The target was the C-terminal domain of glutathione S-transferase 1 from Zea mays.

Target sequence: NLEEAAMVDVWIEVEANQYTAALNPILFQVLISPMLGGTTDQKVVDENLEKLKKVLEVYEARLTKCKYLAGDFLSLADLNHVSVTLCLFATPYASVLDAYPHVKAWWSGLMERPSVQKVAALMKPSA

Starting antibody Fv, with VH and VL each numbered sequentially: VH: EVQLVQSGAEVKKPGESLKISCKGSGYTFTKNYMGWVRQMPGKGLEWMGFIDPSDGDTNYAPSFQGQVTISADKSISTAYLQWSSLKASDTAMYYCARQIKYMGRASIVSWGQGTLVTVSS VL: DIQMTQSPSSLSASVGDRVTITCRASQSVSFFLAWYQQKPGKAPKLLIYAAEYPLSGVPSRFSGSGSGTDFTLTISSLQPEDFATYYCQQFDSLPLTFGQGTKVEIK

Backbone model:
């Protein structure tokens, strides 16, 4: 219905403009910059880790009330987190999720789905 | 330091075969794709395709499928671009390109110096 | 195939000018866009990775922005060594596709 569709659209925007916006600079500094011959700028990493923690506080509160981000149903708003969060687990900073038990349970539930596991297998680094 | 060193310039006639090479160093050859990019005289850049050197799997841009063969010999960290029968329209600069994997995509991050291929009767 | 359209095709500007080059994708490519600089007779080099991340050693006057379908490369104060052709390229999906290029000339 329109209310559920609007909520999905809201959380898709939160993923893009809040979650991924905080996470991408970390992923670039830790995973990409070294492959391009640069170094990790730890100040950028630390600043964006603090932003990510604030986003995760919002996520934690939301997920105490709903099974998934947009409601009690799985949607694209949840699935859009899969690729970028898998990259987070390739860094030393995945432990940031440990302080947010509902976020962690939400992520674990997503990873138990066969369709998500298939995406994860396709994203494995070749080494 | 990543280096991609290509074989030298070629002058060929239509109908002749050709195999040009690109040797990668300064990184683990099998962990990245090796792509090829064509630049015709005075024109822009065209991605032709790439190979995964770890298993030999290739992907070609549609306009180059069946027109060239991309291959690799991982034992010597070398990729190849090959034509069975050259045409005058194959006259171009050809760059090899190291492509790194990220989020299931592969972007070009390093370029060879280019190999000029001239095909004229 | 995703078509990448650059604007303008060429431009002339004076040293010190602010230069803006745009790139439009025929469908969303998210942030999977790169900018390359190619000087005459040389191989291209990667300038901006993933829409907004300049490589180490790229002068601070170069910046990238945008997501989805519309992207911009900005040179805040053009220098004589910036005389080159600039290409955008999407790497969201295969085949990888380049814009047609923008030639930057110094007046």
């Amino acid at each position: 219905n329109l209310e559920e569709a609007a909520m999905v659209d809201v959380w898709i925007e939160v993923e893009a403009n809040q979650y991924t916006a905080a996470l991408n600079p970390i992923l670039f500094q830790v995973l990409i910059s070294p492959m391009l011959g640069g170094t990790t700028d730890q100040k950028v990493v630390d600043e964006n880790l603090e932003k990510l923690k604030k986003v995760l506080e919002v996520y934690e509160a939301r997920l105490t009330k709903c099974k998934y981000l947009a409601g009690d149903f799985l949607s694209l708003a949840d699935l859009n987190h899969v690729s970028v969060t898998l990259c987070l687990f390739a860094t030393p900073y995945a432990s940031v999720l440990d302080a947010y038990p509902h976020v962690k349970a939400w992520w674990s539930g997503l990873m138990e789905r066969p369709s998500v596991q298939k995406v994860a297998a396709l994203m494995k680094p070749s080494a | 330091e990543v280096q991609l060193v290509q074989s030298g310039a070629e002058v060929k006639k239509p109908g002749e075969s050709l195999k040009i090479s690109c040797k990668g160093s300064g990184y683990t050859f099998t962990k990245n794709y090796m792509g090829w990019v064509r630049q015709m005289p005075g024109k822009g850049l065209e991605w032709m395709g790439f190979i995964d050197p770890s298993d030999g799997d290739t992907n070609y841009a549609p306009s180059f499928q069946g027109q060239v063969t991309i291959s690799a010999d991982k034992s010597i960290s070398t990729a190849y671009l090959q034509w069975s029968s050259l045409k005058a329209s194959d006259t171009a600069m050809y760059y090899c390109a190291r492509q790194i994997k990220y989020m299931g995509r592969a972007s070009i991050v390093s370029w060879g110096q280019g190999t000029l291929v001239t095909v004229s009767s | 195939d995703i078509q990448m359209t650059q604007s303008p095709s060429s431009l002339s500007a004076s040293v010190g000018d602010r230069v803006t080059i745009t790139c439009r994708a025929s469908q969303s490519v998210s942030f999977f866009l790169a900018w390359y600089q190619q000087k005459p007779g040389k191989a291209p080099k990667l300038l901006i990775y993933a829409a907004e991340y300049p490589l180490s050693g790229v002068p601070s006057r170069f910046s990238g922005s945008g997501s989805g379908t519309d992207f911009t490369l900005t040179i805040s104060s053009l220098q004589p060594e910036d005389f080159a052709t600039y290409y955008c390229q999407q790497f969201d999906s295969l085949p990888l596709t380049f814009g047609q290029g923008t030639k930057v000339e110094i007046k």

All structures and binding outcomes here were computational predictions, and none was measured.

Step 1 made VL L55F in CDR-L2, where the leucine rested against target Leu36. The modelled interaction got far weaker, so the starting design remained the baseline. The variant could not be placed reliably, perhaps because the ring was too bulky for this spot.

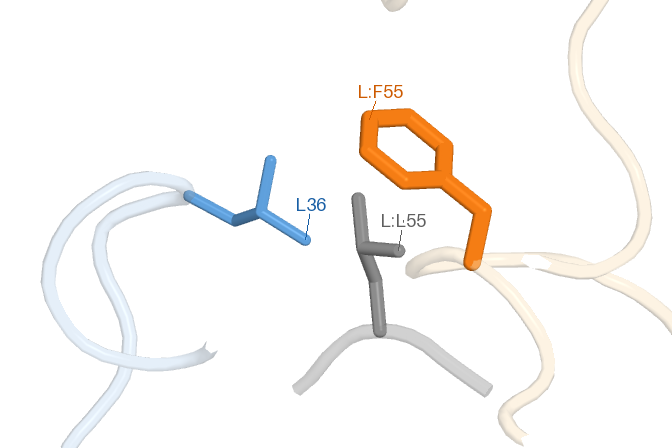
VL L55F beside target Leu36, with the old side chain gray, the new one orange and the target blue. These views use one predicted model apiece and draw its polar contacts as dashes; only those that persist from model to model count as bonds in the text.

Step 2 paired VH A106V in CDR-H3 with VL V29I in CDR-L1. Neither original residue had a steady target contact. The pair was predicted to be advantageous and joined the baseline. The larger side chains made no steady contact either, so contacts did not explain the gain.

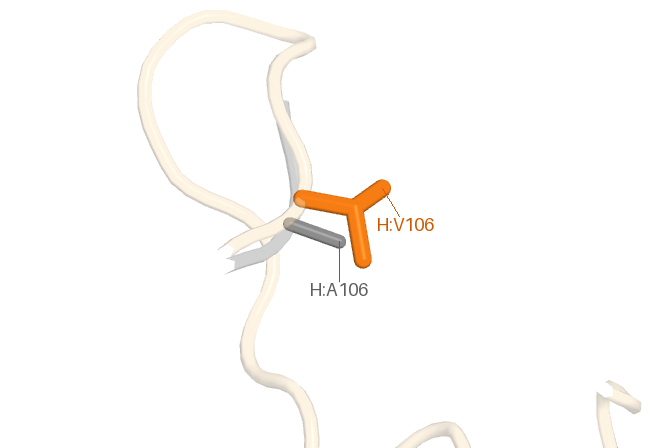
VH A106V, with no target residue close enough to draw.

Step 3 combined VL F31M in CDR-L1 with VL L55H, replacing residues that touched target Asn24 and Leu36, respectively. This was a much poorer predicted binder and was dropped. Both contacts survived, leaving the cause unclear, though a polar ring may have suited the hydrophobic target Leu36 badly.

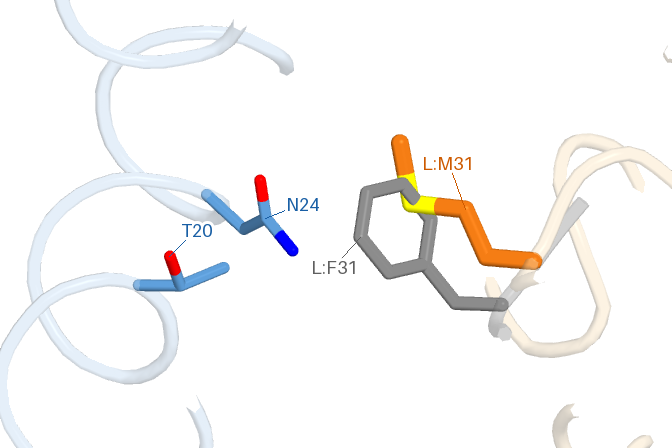
VL F31M with target Thr20 and Asn24.

Step 4 made VH Y102F and M103F in CDR-H3. The tyrosine lay against target Ile32, and the methionine against target Val84, Cys87 and Met123. The pair was predicted to be severely damaging. VH Phe102 added target Leu31 and Cys87, while VH Phe103 traded target Val84 for Ala90 and Pro125. Extra hydrophobic contact apparently could not offset a lost hydroxyl or an altered fit.

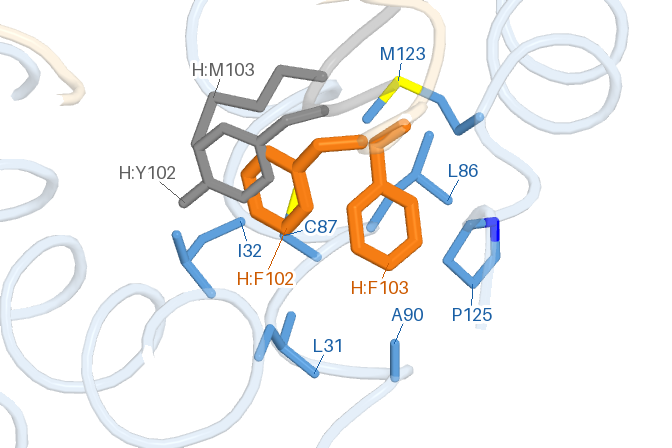
VH Y102F and M103F among target Leu31, Ile32, Cys87, Ala90, Met123 and Pro125.

Step 5 changed that same tyrosine on target Ile32 alone, with VH Y102M. The modelled interaction got weaker. Methionine touched target Ile32 and Cys87, VH Lys101 gained a backbone hydrogen bond with target Ser126, and VL Leu46 reached target Leu36. A loss despite these additions suggested that the tyrosine's ring or hydroxyl mattered.

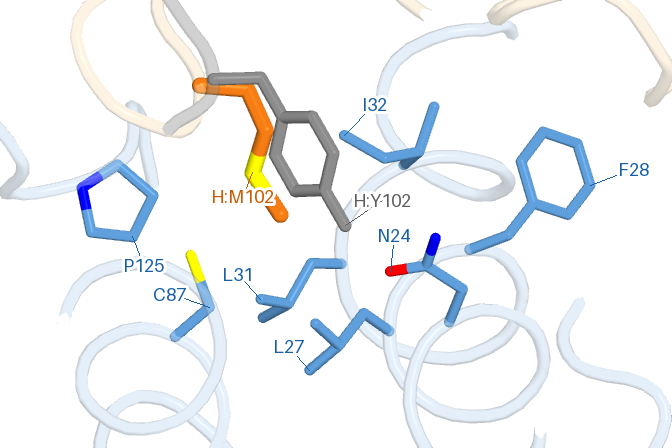
VH Y102M near target Leu27, Ile32 and Cys87.

Step 6 made VL Y53F in CDR-L2, where the tyrosine sat on target Pro25 and Phe28. The result was a better predicted binder and became the baseline. Phenylalanine kept both contacts and added target Asn24, while VH Met103 reached target Ser83 and VL Phe31 reached target Val84. Without the hydroxyl, the ring probably settled more easily onto this largely nonpolar helical patch.

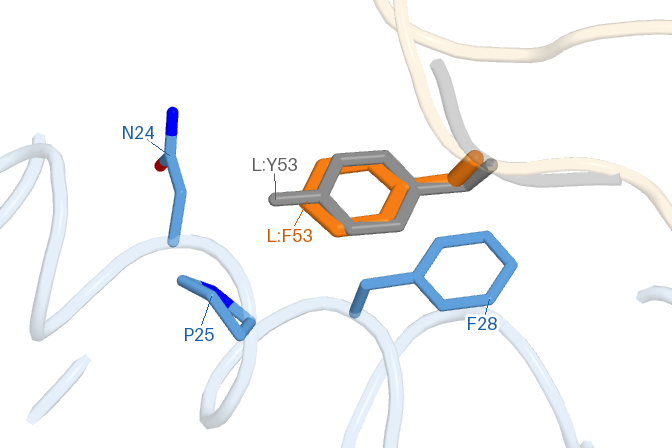
VL Y53F against target Asn24, Pro25 and Phe28.

Step 7 combined VL Y49A in the framework with VL S56N in CDR-L2. The tyrosine covered target Phe28 and Ile32, whereas the serine only grazed target Gly38. The modelled interaction became far weaker, and no dependable binding arrangement emerged. Stripping a ring from the hydrophobic surface was the likelier cause, although the mutations were not separated.

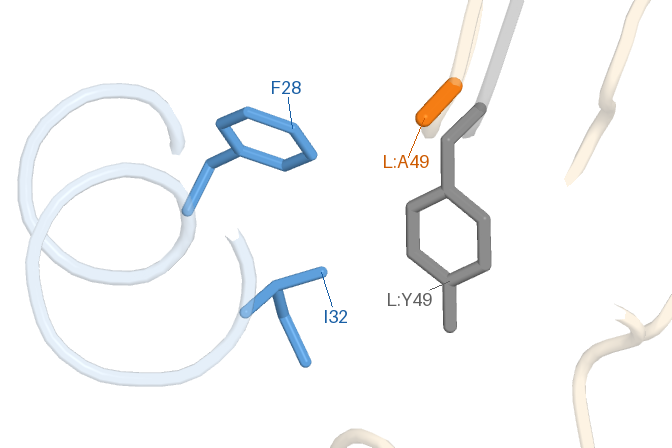
VL Y49A beside target Phe28 and Ile32.

Step 8 made VH R98V and K101Y in CDR-H3. Both original residues hydrogen-bonded to the target backbone, the arginine at Met35 and the lysine at Leu122 and Lys124. The pair was predicted to be tolerated, with no real gain, and was not kept. The binder shifted: VH Val98 skimmed target Met35, and VH Tyr101 took over target Cys87 and Met123 from VH Met103. New contacts, including a salt bridge from VH Asp52 to target Lys124, may have compensated for the lost bonds.

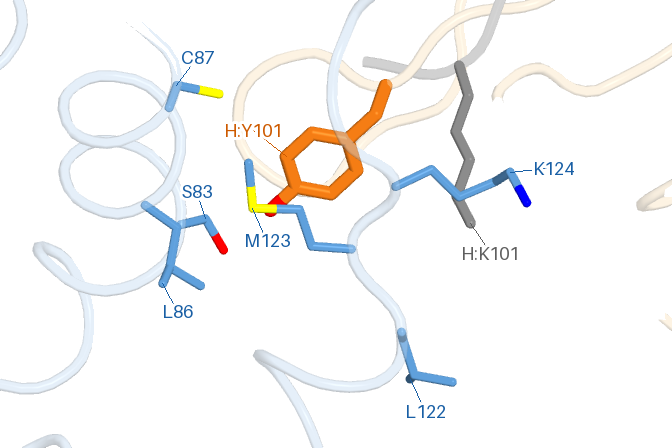
VH K101Y near target Cys87, Leu122, Met123 and Lys124.

Step 9 joined VH Y33Q in CDR-H1 to VL F53V. The tyrosine brushed target Ser126, and the phenylalanine spanned target Asn24, Pro25 and Phe28. A much poorer predicted binder resulted. Glutamine had no lasting contact and valine retained only target Phe28, suggesting it was too short to replace the ring.

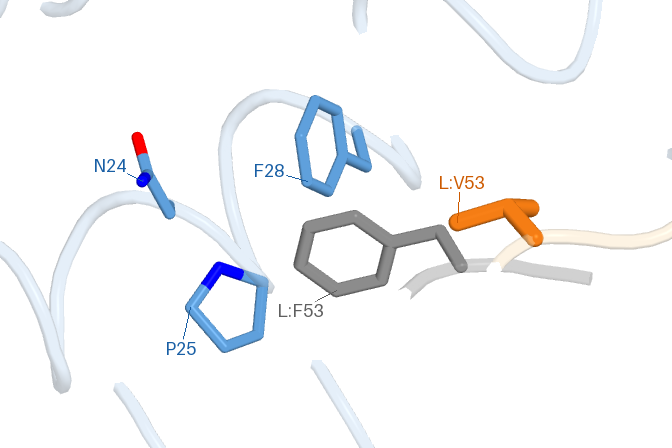
VL F53V with target Asn24, Pro25 and Phe28.

Step 10 made VH I100V, shortening a CDR-H3 residue that leaned on target Met35. This was predicted to be damaging. Valine still reached the methionine, but VL Phe31 lost target Val84, so the missing methyl group may have helped seat the wider interface.

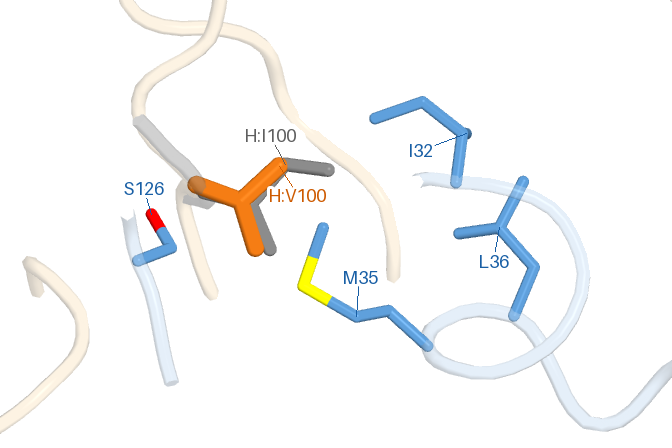
VH I100V among target Ile32, Met35, Leu36 and Ser126.

Step 11 introduced VH S54P in CDR-H2, where the serine had no consistent target contact. The modelled interaction was essentially unchanged, and the baseline stood. Proline met target Ala127 while VH Met103 lost target Ser83, possibly an even exchange.

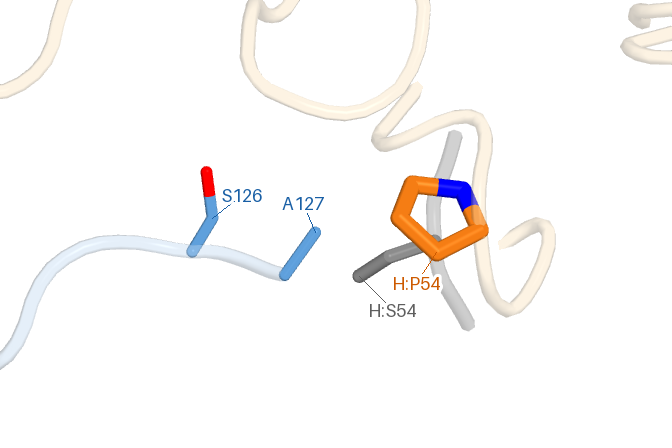
VH S54P near target Ser126 and Ala127.

Step 12 paired VH K31S in CDR-H1 with VH D52Q in CDR-H2. The lysine rested on target Ala127, and the aspartate had no regular partner on the target. The mutations were predicted to be tolerated but were not carried forward. Both new residues just brushed target Ser126, suggesting that this edge of the interface contributed little.

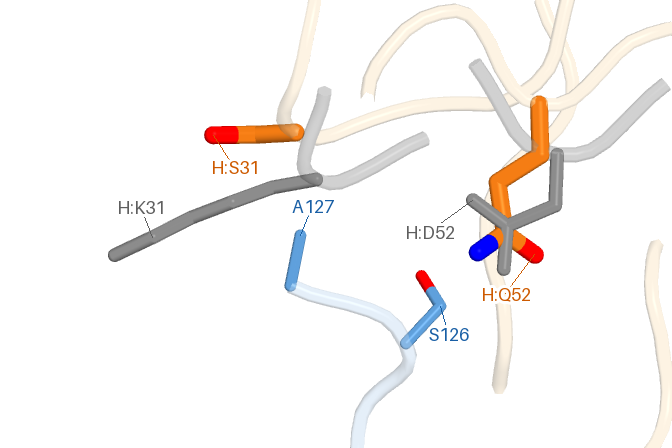
VH K31S and D52Q beside target Ser126 and Ala127.

Step 13 made VL Y49S and S56T, replacing the ring on target Phe28 and Ile32 and the serine skimming target Gly38. The pair was predicted to be highly damaging. As in step 7, the variant could not be positioned with confidence, which again pointed toward a need for the large side chain of VL Tyr49.

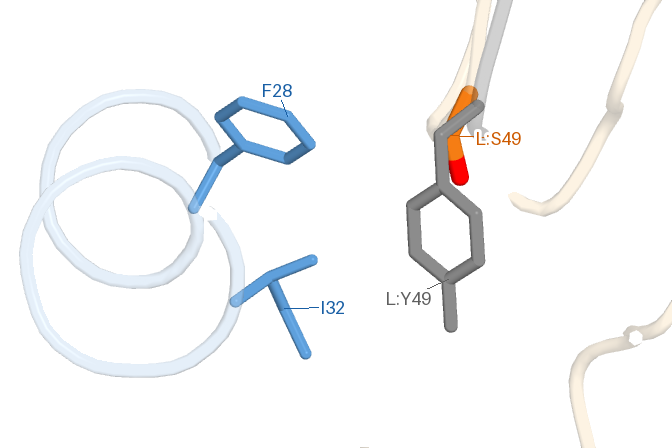
VL Y49S with target Phe28 and Ile32.

Step 14 combined VH M103Y with VL L55S. The methionine touched target Ser83, Val84, Cys87 and Met123, and the leucine touched target Leu36. The modelled interaction got stronger, and both mutations entered the baseline. VH Tyr103 exchanged target Met123 for Leu27 and hydrogen-bonded to target Asn24, a bond unavailable to the phenylalanine of step 4. VH Tyr102 also reached target Leu27. VL Ser55 hardly touched target Leu36, but VL Leu46 now covered it. The hydrogen bond plausibly helped, though neither mutation was tested alone.

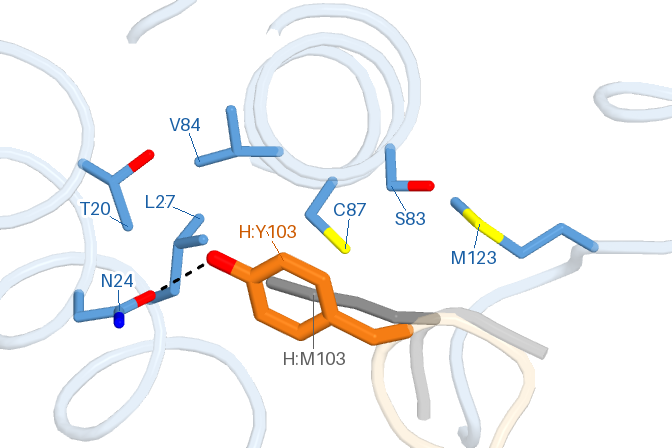
VH M103Y among target Asn24, Leu27, Ser83, Val84, Cys87 and Met123.

Step 15 paired VH G104R in CDR-H3 with VL F53S. The glycine grazed target Met123, and the phenylalanine lay across target Asn24, Pro25 and Phe28. The variant was a far poorer predicted binder, with no trustworthy placement. Loss of the ring, crowding by arginine or both could have been responsible.

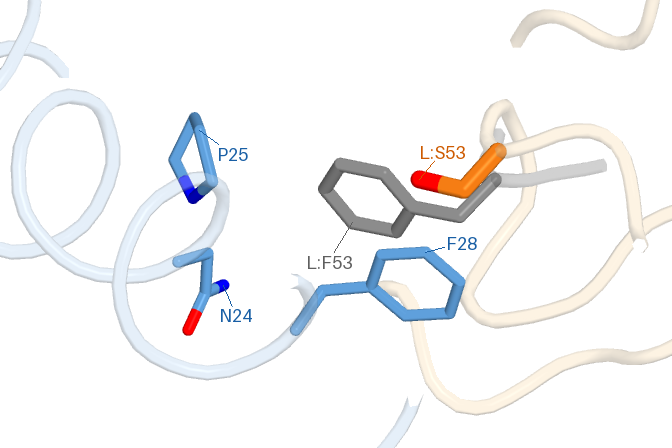
VL F53S laid onto the earlier design's pose, with target Asn24, Pro25 and Phe28.

Step 16 made VH K31G and Y102H. The lysine lightly touched target Ala127, and the tyrosine sat against target Leu27 and Ile32. The modelled interaction weakened, so the baseline stayed. Glycine skimmed target Ser126 and Ala127, while histidine kept target Ile32 and swapped Leu27 for Leu31 and Met35. Its smaller, more polar ring may have suited that hydrophobic surface less well, though the glycine could also have contributed.

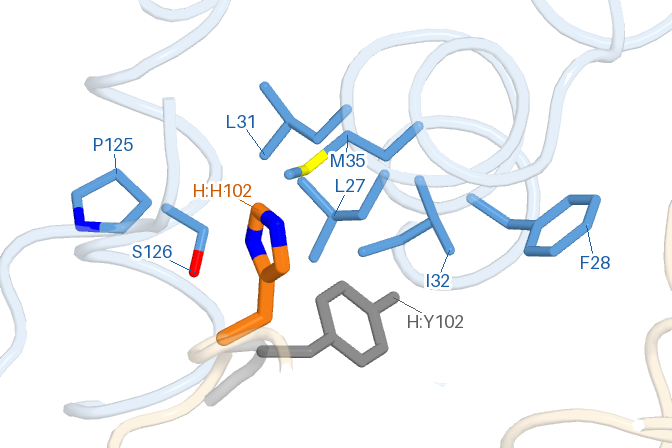
VH Y102H near target Leu27, Leu31, Ile32 and Met35.

The best design came from step 14 and was a far better predicted binder than the start, with a confidently modelled interface. It carried VH M103Y and A106V, plus VL V29I, Y53F and L55S.

Final sequence: VH: EVQLVQSGAEVKKPGESLKISCKGSGYTFTKNYMGWVRQMPGKGLEWMGFIDPSDGDTNYAPSFQGQVTISADKSISTAYLQWSSLKASDTAMYYCARQIKYYGRVSIVSWGQGTLVTVSS VL: DIQMTQSPSSLSASVGDRVTITCRASQSISFFLAWYQQKPGKAPKLLIYAAEFPSSGVPSRFSGSGSGTDFTLTISSLQPEDFATYYCQQFDSLPLTFGQGTKVEIK

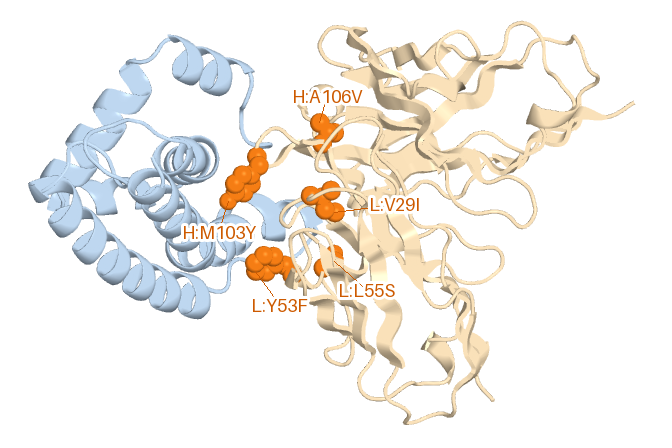
The final complex, with the target pale blue, the binder pale orange and side chains that differ from the start as orange spheres.

Overall, the predictions favored aromatic and aliphatic cover along the target's helical surface from Asn24 to Leu36. That meant VL Phe53 on target Pro25 and Phe28, VL Tyr49 on target Phe28 and Ile32, and VH Tyr102 on target Leu27 and Ile32. VH Ile100 was preferred to valine at target Met35, while VH Val109 and VL Leu46 covered target Leu36. VH Tyr103, introduced alongside the small VL Ser55, linked target Asn24 to the patch around Val84 and Cys87. VH Arg98 and Lys101 bonded to the target backbone but were replaceable as a pair.

The predictions disfavored replacing VH Tyr102, putting a ring at VL position 55 and, on evidence from paired mutations only, putting small residues at VL positions 49 or 53. Changes in CDR-H1 and CDR-H2 that merely rearranged contacts with target Ser126 and Ala127 offered no predicted gain.